Binder design against a Bradyrhizobium tetratricopeptide repeat protein

The target is a tetratricopeptide repeat protein from Bradyrhizobium, or possibly one domain of it.

Target sequence: METRLGLEHYNRGSYGLSQRYLKDAVEKSPKDLTAWIGLAASYDRLRCFDLADQAYAQAIQLGGETVQILNDQGYSYMLRGNLSAARRKFEKAYSLDPGNPVIANNLKLLNGSRRFIERPPNNQP

Starting minibinder sequence: MMSKKKKIKVADLLEKKGYMEPKKAREMKEELKAGTLSDNELEVVDGILRRIADEYDEEISDD

In silico complex, binder last:
């Protein structure tokens, strides 16, 4: 119940409530992989990135580095402005699930955002 | 996340302090003013500005 309510709040953008429900869920059920992933995502939206990393680590311990977790970690790094780390995560996710439209869209977002911080080669591609 | 207006002010500040390349800051400010960025792109821009500010120990806040 708490996991479902937390995810519903996450989908509505109520990230504080999402975090509260999902934290309660993992405290009651520490092996609830879905709750750990949702908790990590909630922490990302709250910009509590150290806590997000801890929640991702728990999810990985329970279920491994899945495509979903890698993609979510990539988005977490984008929210931090760390486009290099984001790319590494998205590319690993894409290698495991080529053609996945969610990952492809995130790569498009990342590639478009490079114009603001990265120094591309000085040639015009 | 910062408002578009706040993002423009922060980008301008970082440029004037030399923390952000003038061409990058101008492009970002132009797109923010034009409203051509998606909600997801606005979140990434917010993260970029905060990371640059943090790298140079500039404190910024939400509106």
């Amino acid at each position: 119940m708490e996991t479902r309510l937390g995810l519903e709040h996450y989908n509505r953008g109520s990230y504080g409530l999402s975090q509260r429900y999902l934290k309660d869920a993992v405290e009651k059920s520490p092996k609830d992989l879905t709750a750990w992933i949702g908790l990590a995502a909630s922490y990302d939206r709250l910009r509590c990135f150290d806590l997000a990393d801890q929640a991702y680590a728990q999810a990985i311990q329970l279920g491994g580095e899945t495509v979903q977790i890698l993609n979510d970690q990539g988005y977490s790094y984008m929210l931090r402005g760390n486009l290099s780390a984001a790319r590494r995560k998205f590319e690993k996710a894409y290698s495991l699930d080529p053609g996945n439209p969610v990952i492809a869209n995130n790569l498009k977002l990342l590639n478009g955002s490079r114009r603001f911080i990265e120094r591309p080669p000085n040639n015009q591609p | 996340m910062m408002s578009k207006k706040k993002k423009i002010k922060v980008a301008d500040l970082l440029e004037k302090k030399g923390y952000m390349e003038p061409k990058k800051a101008r492009e970002m400010k132009e797109e923010l003013k034009a409203g051509t960025l998606s909600d997801n792109e606005l979140e990434v821009v917010d993260g970029i500005l905060r990371r640059i500010a943090d790298e140079y120990d500039e404190e910024i806040s939400d509106d």

Every structure here is computed, and every effect on binding is inferred from those models rather than measured.

1. What happens when the binder takes E27M, L37G and V45F together? Its Glu27, in helix 2, forms a salt bridge with target Arg115 and rests against target Phe116. Leu37, in a loop, grazes both, and Val45, in helix 3, leans on Phe116. Prediction: computed binding goes down sharply, and the starting sequence remains the working design. The mutant has no reliable placement on the target, so its contacts cannot be read. A bulky ring at 45 or a looser loop could be responsible.

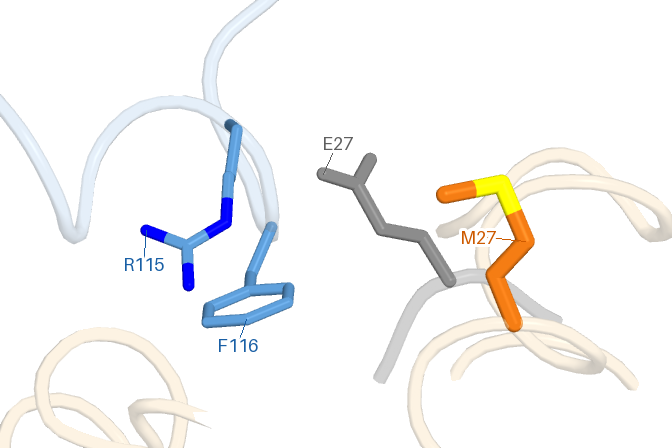
E27M, overlaid on the earlier design's pose, near target Arg115 and Phe116, with the old side chain gray, the new one orange and target residues blue. Only one of the repeated predictions is pictured each time, with dashes for its possible hydrogen bonds; only those that persist from model to model count as bonds in the text.

2. Does the binder gain from E31D and V44I? Glu31, in helix 2, pairs with target Arg115 and touches Phe116, while Val44, in helix 3, sits against target Met78 and Leu109. Prediction: the mutant underperforms badly in silico. Ile44 reaches Ser113 as well, and Asp31 keeps the salt bridge, but both Asp31 and the binder's Glu27 lose touch with Phe116, and Glu27 also leaves Arg115. The shorter acid may hold helix 2 less well, though the isoleucine could share the blame.

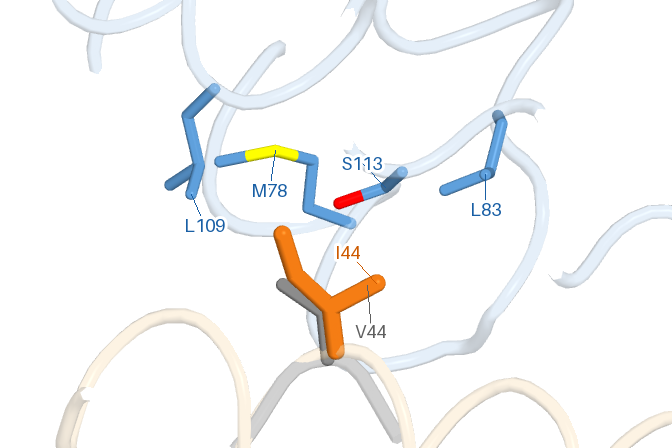
V44I with target Met78, Leu83, Leu109 and Ser113.

3. How about E27Y, M28L and I48S? Binder Glu27 pairs with target Arg115, its neighbor Met28 contacts target Phe116, and Ile48, in helix 3, meets target Ile117. Prediction: these swaps are expected to diminish binding. Tyr27 hydrogen-bonds to Arg115, Leu28 and Ser48 keep their predecessors' partners, and binder Lys24 gains a hydrogen bond to the backbone of target Arg114. However, neither position 27 nor Glu31 now forms a salt bridge with Arg115, and a small polar serine probably covers Ile117 poorly.

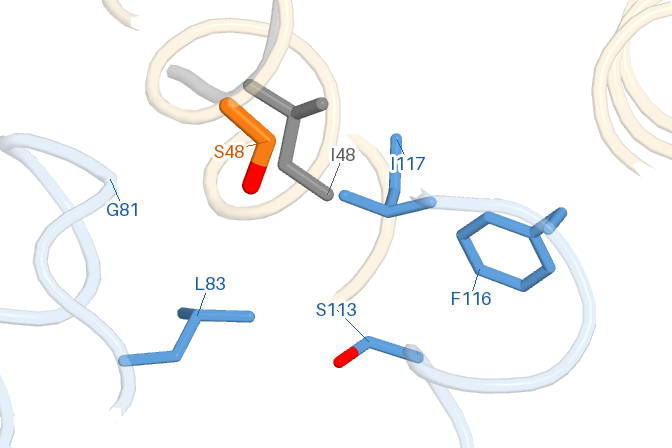
I48S among target Gly81, Leu83, Ser113, Phe116 and Ile117.

4. What if both swaps are hydrophobic, M28L and I48L? The binder's Met28 and Ile48 lie against target Phe116 and Ile117, respectively. Prediction: computed binding goes down. Leu28 adds Ile117 to its partners, and Leu48 adds Gly81 and Leu83. Meanwhile binder Glu27 separates from Arg115, and binder Glu43 loses its hydrogen bond to target Tyr75. The new shapes may shift the helices enough to trade polar contacts for nonpolar ones.

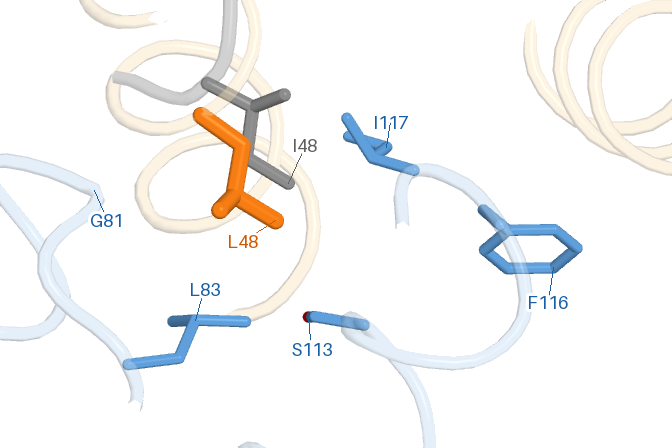
I48L beside target Gly81, Leu83, Ser113, Phe116 and Ile117.

5. Where do K24Y, V45W and I48N lead? Binder Lys24, in helix 2, hydrogen-bonds to the backbone of target Arg115 and lies along Arg115, Phe116 and Glu118. Val45 and Ile48 cover target Phe116 and Ile117. Prediction: a steep fall in computed binding. The mutant finds no trustworthy docking position. All three swaps alter residues facing the same stretch of target, and either crowding by the rings or a polar amide beside Ile117 could spoil the fit.

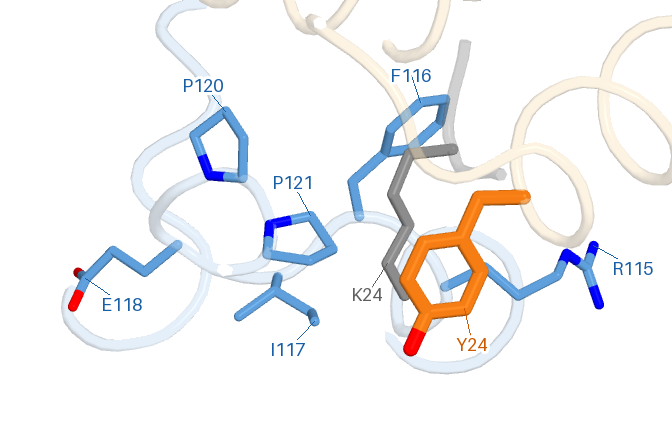
K24Y with target Arg115, Phe116, Ile117, Glu118, Pro120 and Pro121.

6. What comes of pairing E31D with G47V? Binder Glu31 engages target Arg115 and Phe116, and Gly47, in helix 3, only brushes target Arg47, Leu79, Arg80 and Gly81. Prediction: the pair is expected to diminish binding greatly. The modelled complex is too uncertain to yield contacts. Glycine may let the helix approach more closely than valine could, but E31D also appears in mutant 2, which falls heavily with the glycine intact.

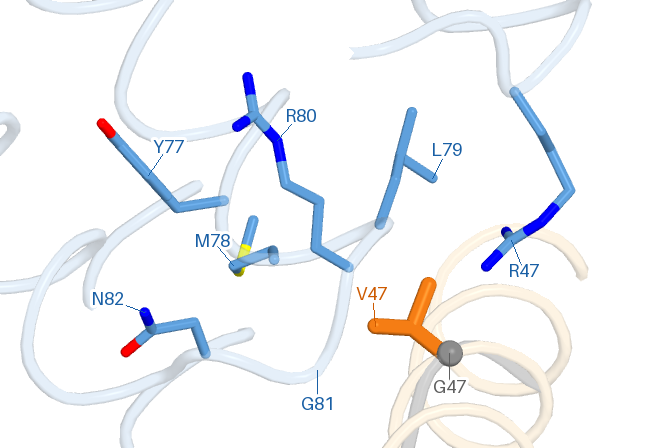
G47V, overlaid on the earlier design's pose, near target Arg47, Tyr77, Met78, Leu79, Arg80, Gly81 and Asn82.

7. And E31D with D46N? Both binder acids form salt bridges, Glu31 with target Arg115 and Asp46, in helix 3, with target Arg47. Prediction: in silico, this mutant underperforms by a wide margin. No dependable binding arrangement emerges. Shortening one acid and neutralizing the other plausibly loosens the hold on both arginines.

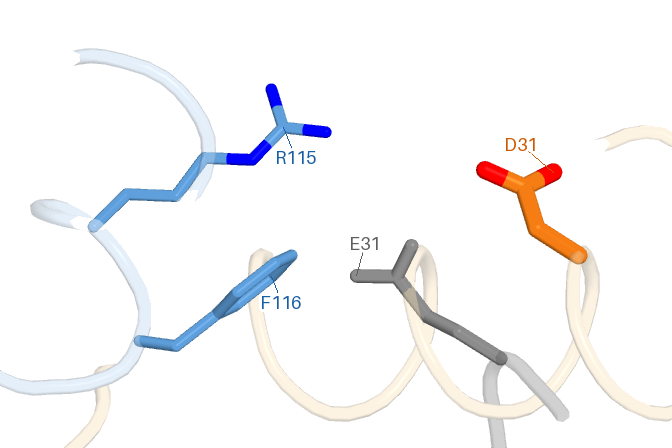
E31D with target Arg115 and Phe116.

8. What do E27Q and E43D do? Binder Glu27 touches target Phe116 and pairs with Arg115. Glu43, in helix 3, forms a salt bridge with target Arg45, hydrogen-bonds to Tyr75 and rests on Leu79. Prediction: computed binding goes up, and this mutant becomes the working design. Asp43 keeps all those interactions with a shorter, less flexible side chain, which may cost less to hold still. Gln27 stays against Arg115 without a salt bridge, and binder Glu41 now forms one with that arginine. Either swap, or both, could account for the gain.

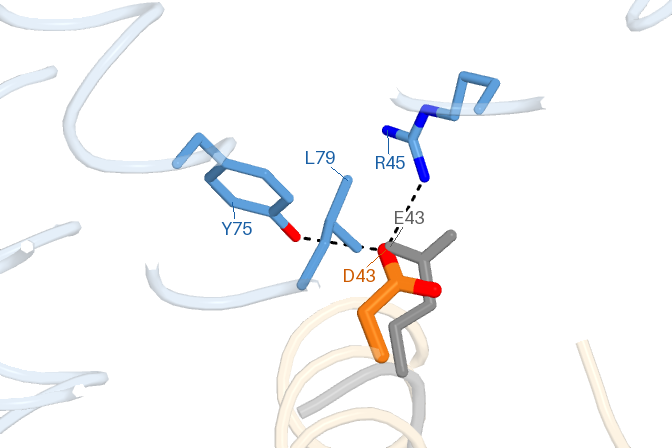
E43D with target Arg45, Tyr75 and Leu79.

9. How does the new working design respond to D43N and R50M? Its Asp43 contacts target Arg45, Tyr75 and Leu79, while its Arg50, in helix 3, lies against target Arg47 despite their like charges. Prediction: computed binding drops a long way. Asn43 retains Leu79 but loses the salt bridge and hydrogen bond, and Met50 scarcely reaches Arg47. Since glutamate and aspartate both make those bonds, position 43 probably needs a negative charge, and any relief of repulsion at 50 fails to compensate.

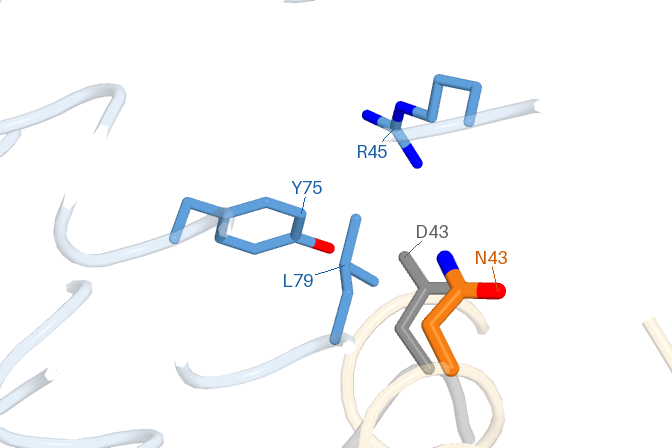
D43N with target Arg45, Tyr75 and Leu79.

10. What is the effect of E31D with L37Y? Binder Glu31 holds target Arg115 and touches Phe116, whereas Leu37 merely skims them. Prediction: the mutant underperforms in silico. Asp31 and Tyr37 make only glancing contact with Arg115. Binder Glu41 picks up Phe116, but Lys24 and Met28 lose it, suggesting that helix 2 slips when position 31 has less reach.

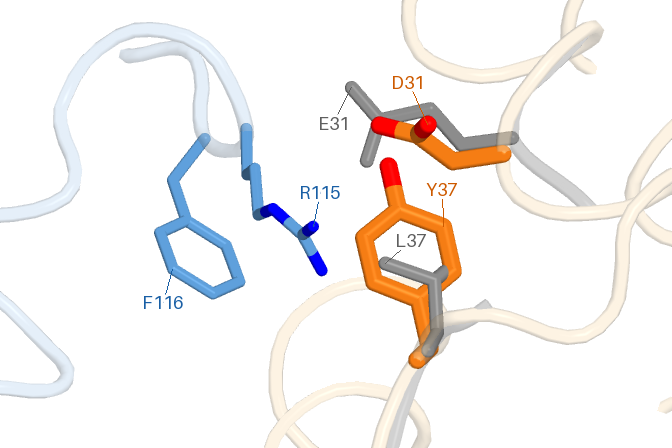
E31D and L37Y near target Arg115 and Phe116.

11. What follows from E31K and V45N? The binder's Glu31 pairs with target Arg115, and both it and Val45 touch target Phe116. Prediction: these swaps should strongly diminish binding. The model cannot settle on a convincing complex. Lysine would put a positive charge beside the arginine, and asparagine a polar group beside the aromatic ring, so both are plausible causes.

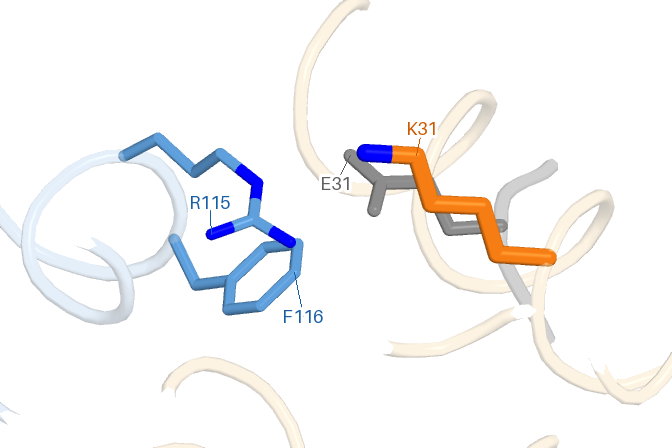
E31K, overlaid on the earlier design's pose, near target Arg115 and Phe116.

12. How do E31S and N40V fare? Binder Glu31 contacts target Arg115 and Phe116, and Asn40, in helix 3, hydrogen-bonds to target Tyr75 and touches Leu109. Prediction: computed binding goes far down. The binder's position is left unresolved. Serine cannot form a salt bridge and valine's side chain cannot hydrogen-bond, so the mutant probably gives up a polar anchor on each helix.

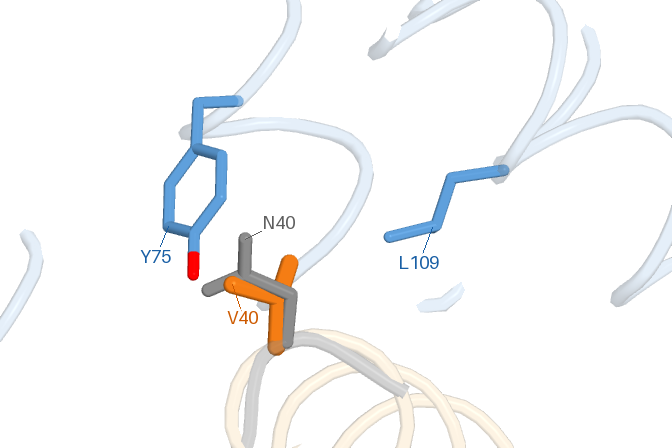
N40V with target Tyr75 and Leu109.

13. What about Q27L, E41R and V44I? Binder Gln27 lies against target Arg115. Glu41, in helix 3, pairs with that arginine and touches target Leu109, and Val44 contacts Met78 and Leu109. Prediction: the mutant underperforms severely in silico. Leu27 adds Phe116, Ile44 keeps valine's partners, and Arg41 hydrogen-bonds to Ser113 and the Leu109 backbone. Yet Arg41 brings a like charge close to Arg115, while binder Asp43 loses Tyr75 and Leu79, and binder Arg50 loses target Arg47. Repulsion or the extra bulk at 44 may displace helix 3.

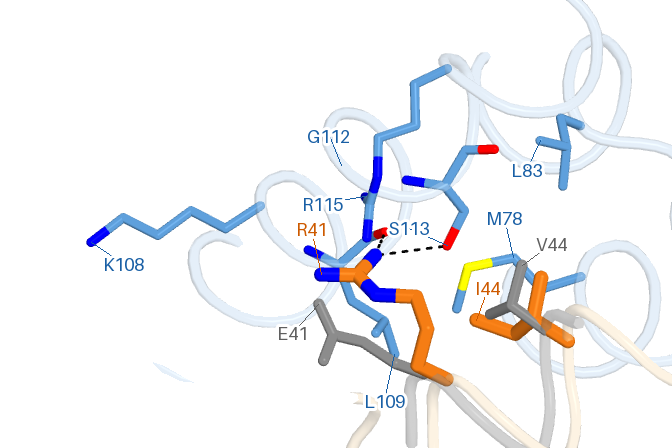
E41R and V44I with target Met78, Leu83, Lys108, Leu109, Gly112, Ser113 and Arg115.

14. What results from M28F and E31V? Both original binder residues touch target Phe116, and Glu31 also pairs with Arg115. Prediction: a large loss of computed binding. Phe28 still meets Phe116, but Val31 hardly contacts Arg115, and binder Lys24 comes away from Phe116. As with the other replacements at 31, losing glutamate's combination of length and charge is a likely cause, though it is never tested alone.

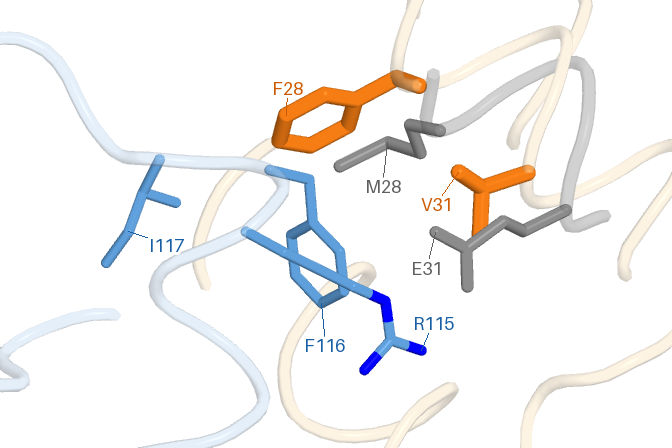
E31V and M28F with target Arg115, Phe116 and Ile117.

15. What happens with K7M, E30K and D57G? The binder's Lys7 is in helix 1, Glu30 in helix 2 and Asp57 in a loop, and none has lasting contact with the target. Prediction: the swaps are expected to boost binding, and they join E27Q and E43D in the working design. The new residues also stay clear of the target, although binder Glu31 now nestles against target Arg115. An indirect effect on the binder's shape is possible, but the contacts do not really explain the gain.

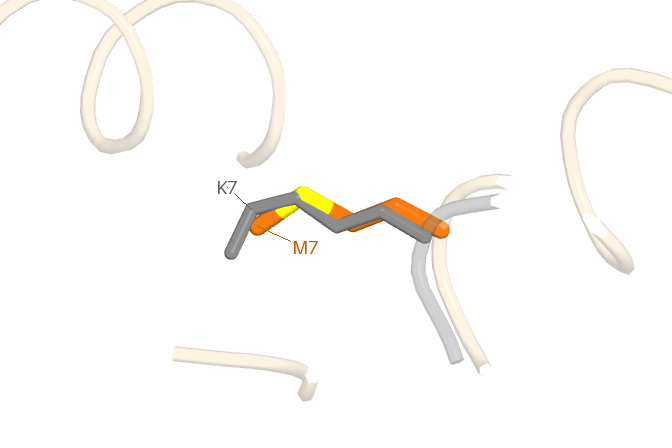
K7M, with no target residue close enough to be drawn.

16. How do V45M and R51Y compare with the residues they replace? In the binder's helix 3, Val45 touches target Phe116, and Arg51 lies over the target loop at Gly81 and Asn82. Prediction: computed binding goes down steeply, so the working design stands. Met45 and Tyr51 keep the same partners, but binder Lys24 moves its backbone hydrogen bond from target Ile117 to Arg115, Glu31 fits less closely against Arg115, and Asp43 loses its hydrogen bond to Tyr75. Larger and polar replacements at 45 all appear in losing mutants, hinting that a compact nonpolar residue fits best, though tyrosine may contribute here.

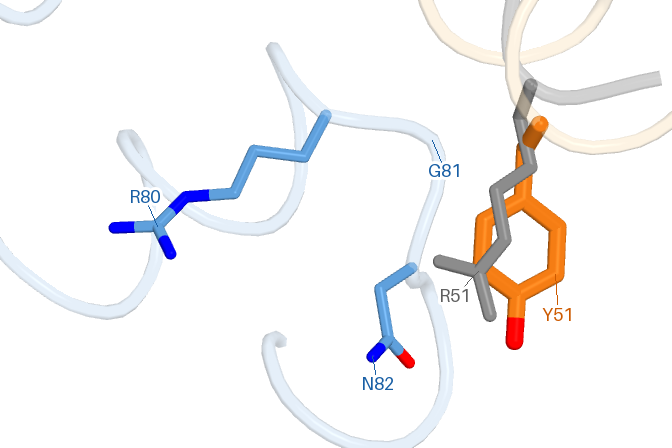
R51Y with target Arg80, Gly81 and Asn82.

The best design overall is mutant 15, carrying K7M, E27Q, E30K, E43D and D57G. It far outperforms the start in silico, and its interface is modelled with confidence.

Final sequence: MMSKKKMIKVADLLEKKGYMEPKKARQMKKELKAGTLSDNELDVVDGILRRIADEYGEEISDD

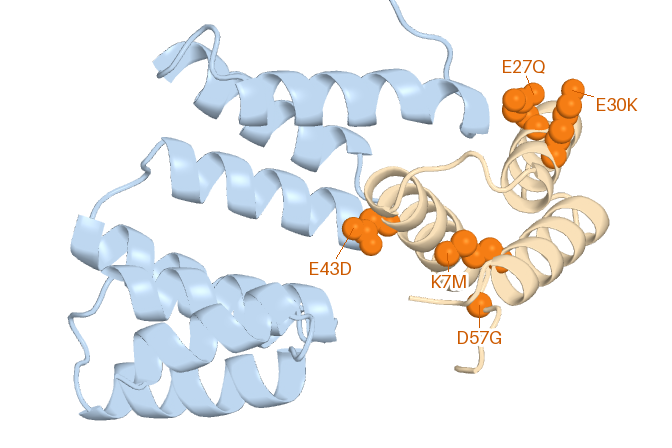
The whole final complex, with the target pale blue, the binder pale orange and side chains that differ from the start shown as orange spheres.

What does this target want from a binder? Because the swaps always come in groups, advice on single positions is an inference. The predictions favor acids facing the target's arginines: Glu31 and Glu41 for Arg115, Asp43 for Arg45, and Asp46 for Arg47. Binder Asn40 and Asp43 supply hydrogen bonds to target Tyr75, while position 27 can be a neutral glutamine. They also favor nonpolar side chains of the original shapes, with Met28 and Val45 on target Phe116, Val44 on Met78 and Leu109, and Ile48 on Leu83 and Ile117. At the edges, the long side chains of binder Lys24 and Arg51 follow the target's loops, with Lys24 bonding to the backbone of Ile117.

The predictions argue against shortening Glu31, removing or reversing the acids' charges at 31, 41, 43 and 46, putting polar residues at 45 or 48, and adding bulk at 44, 45 or 47. In these models, a new contact seldom pays when it disturbs the established ones.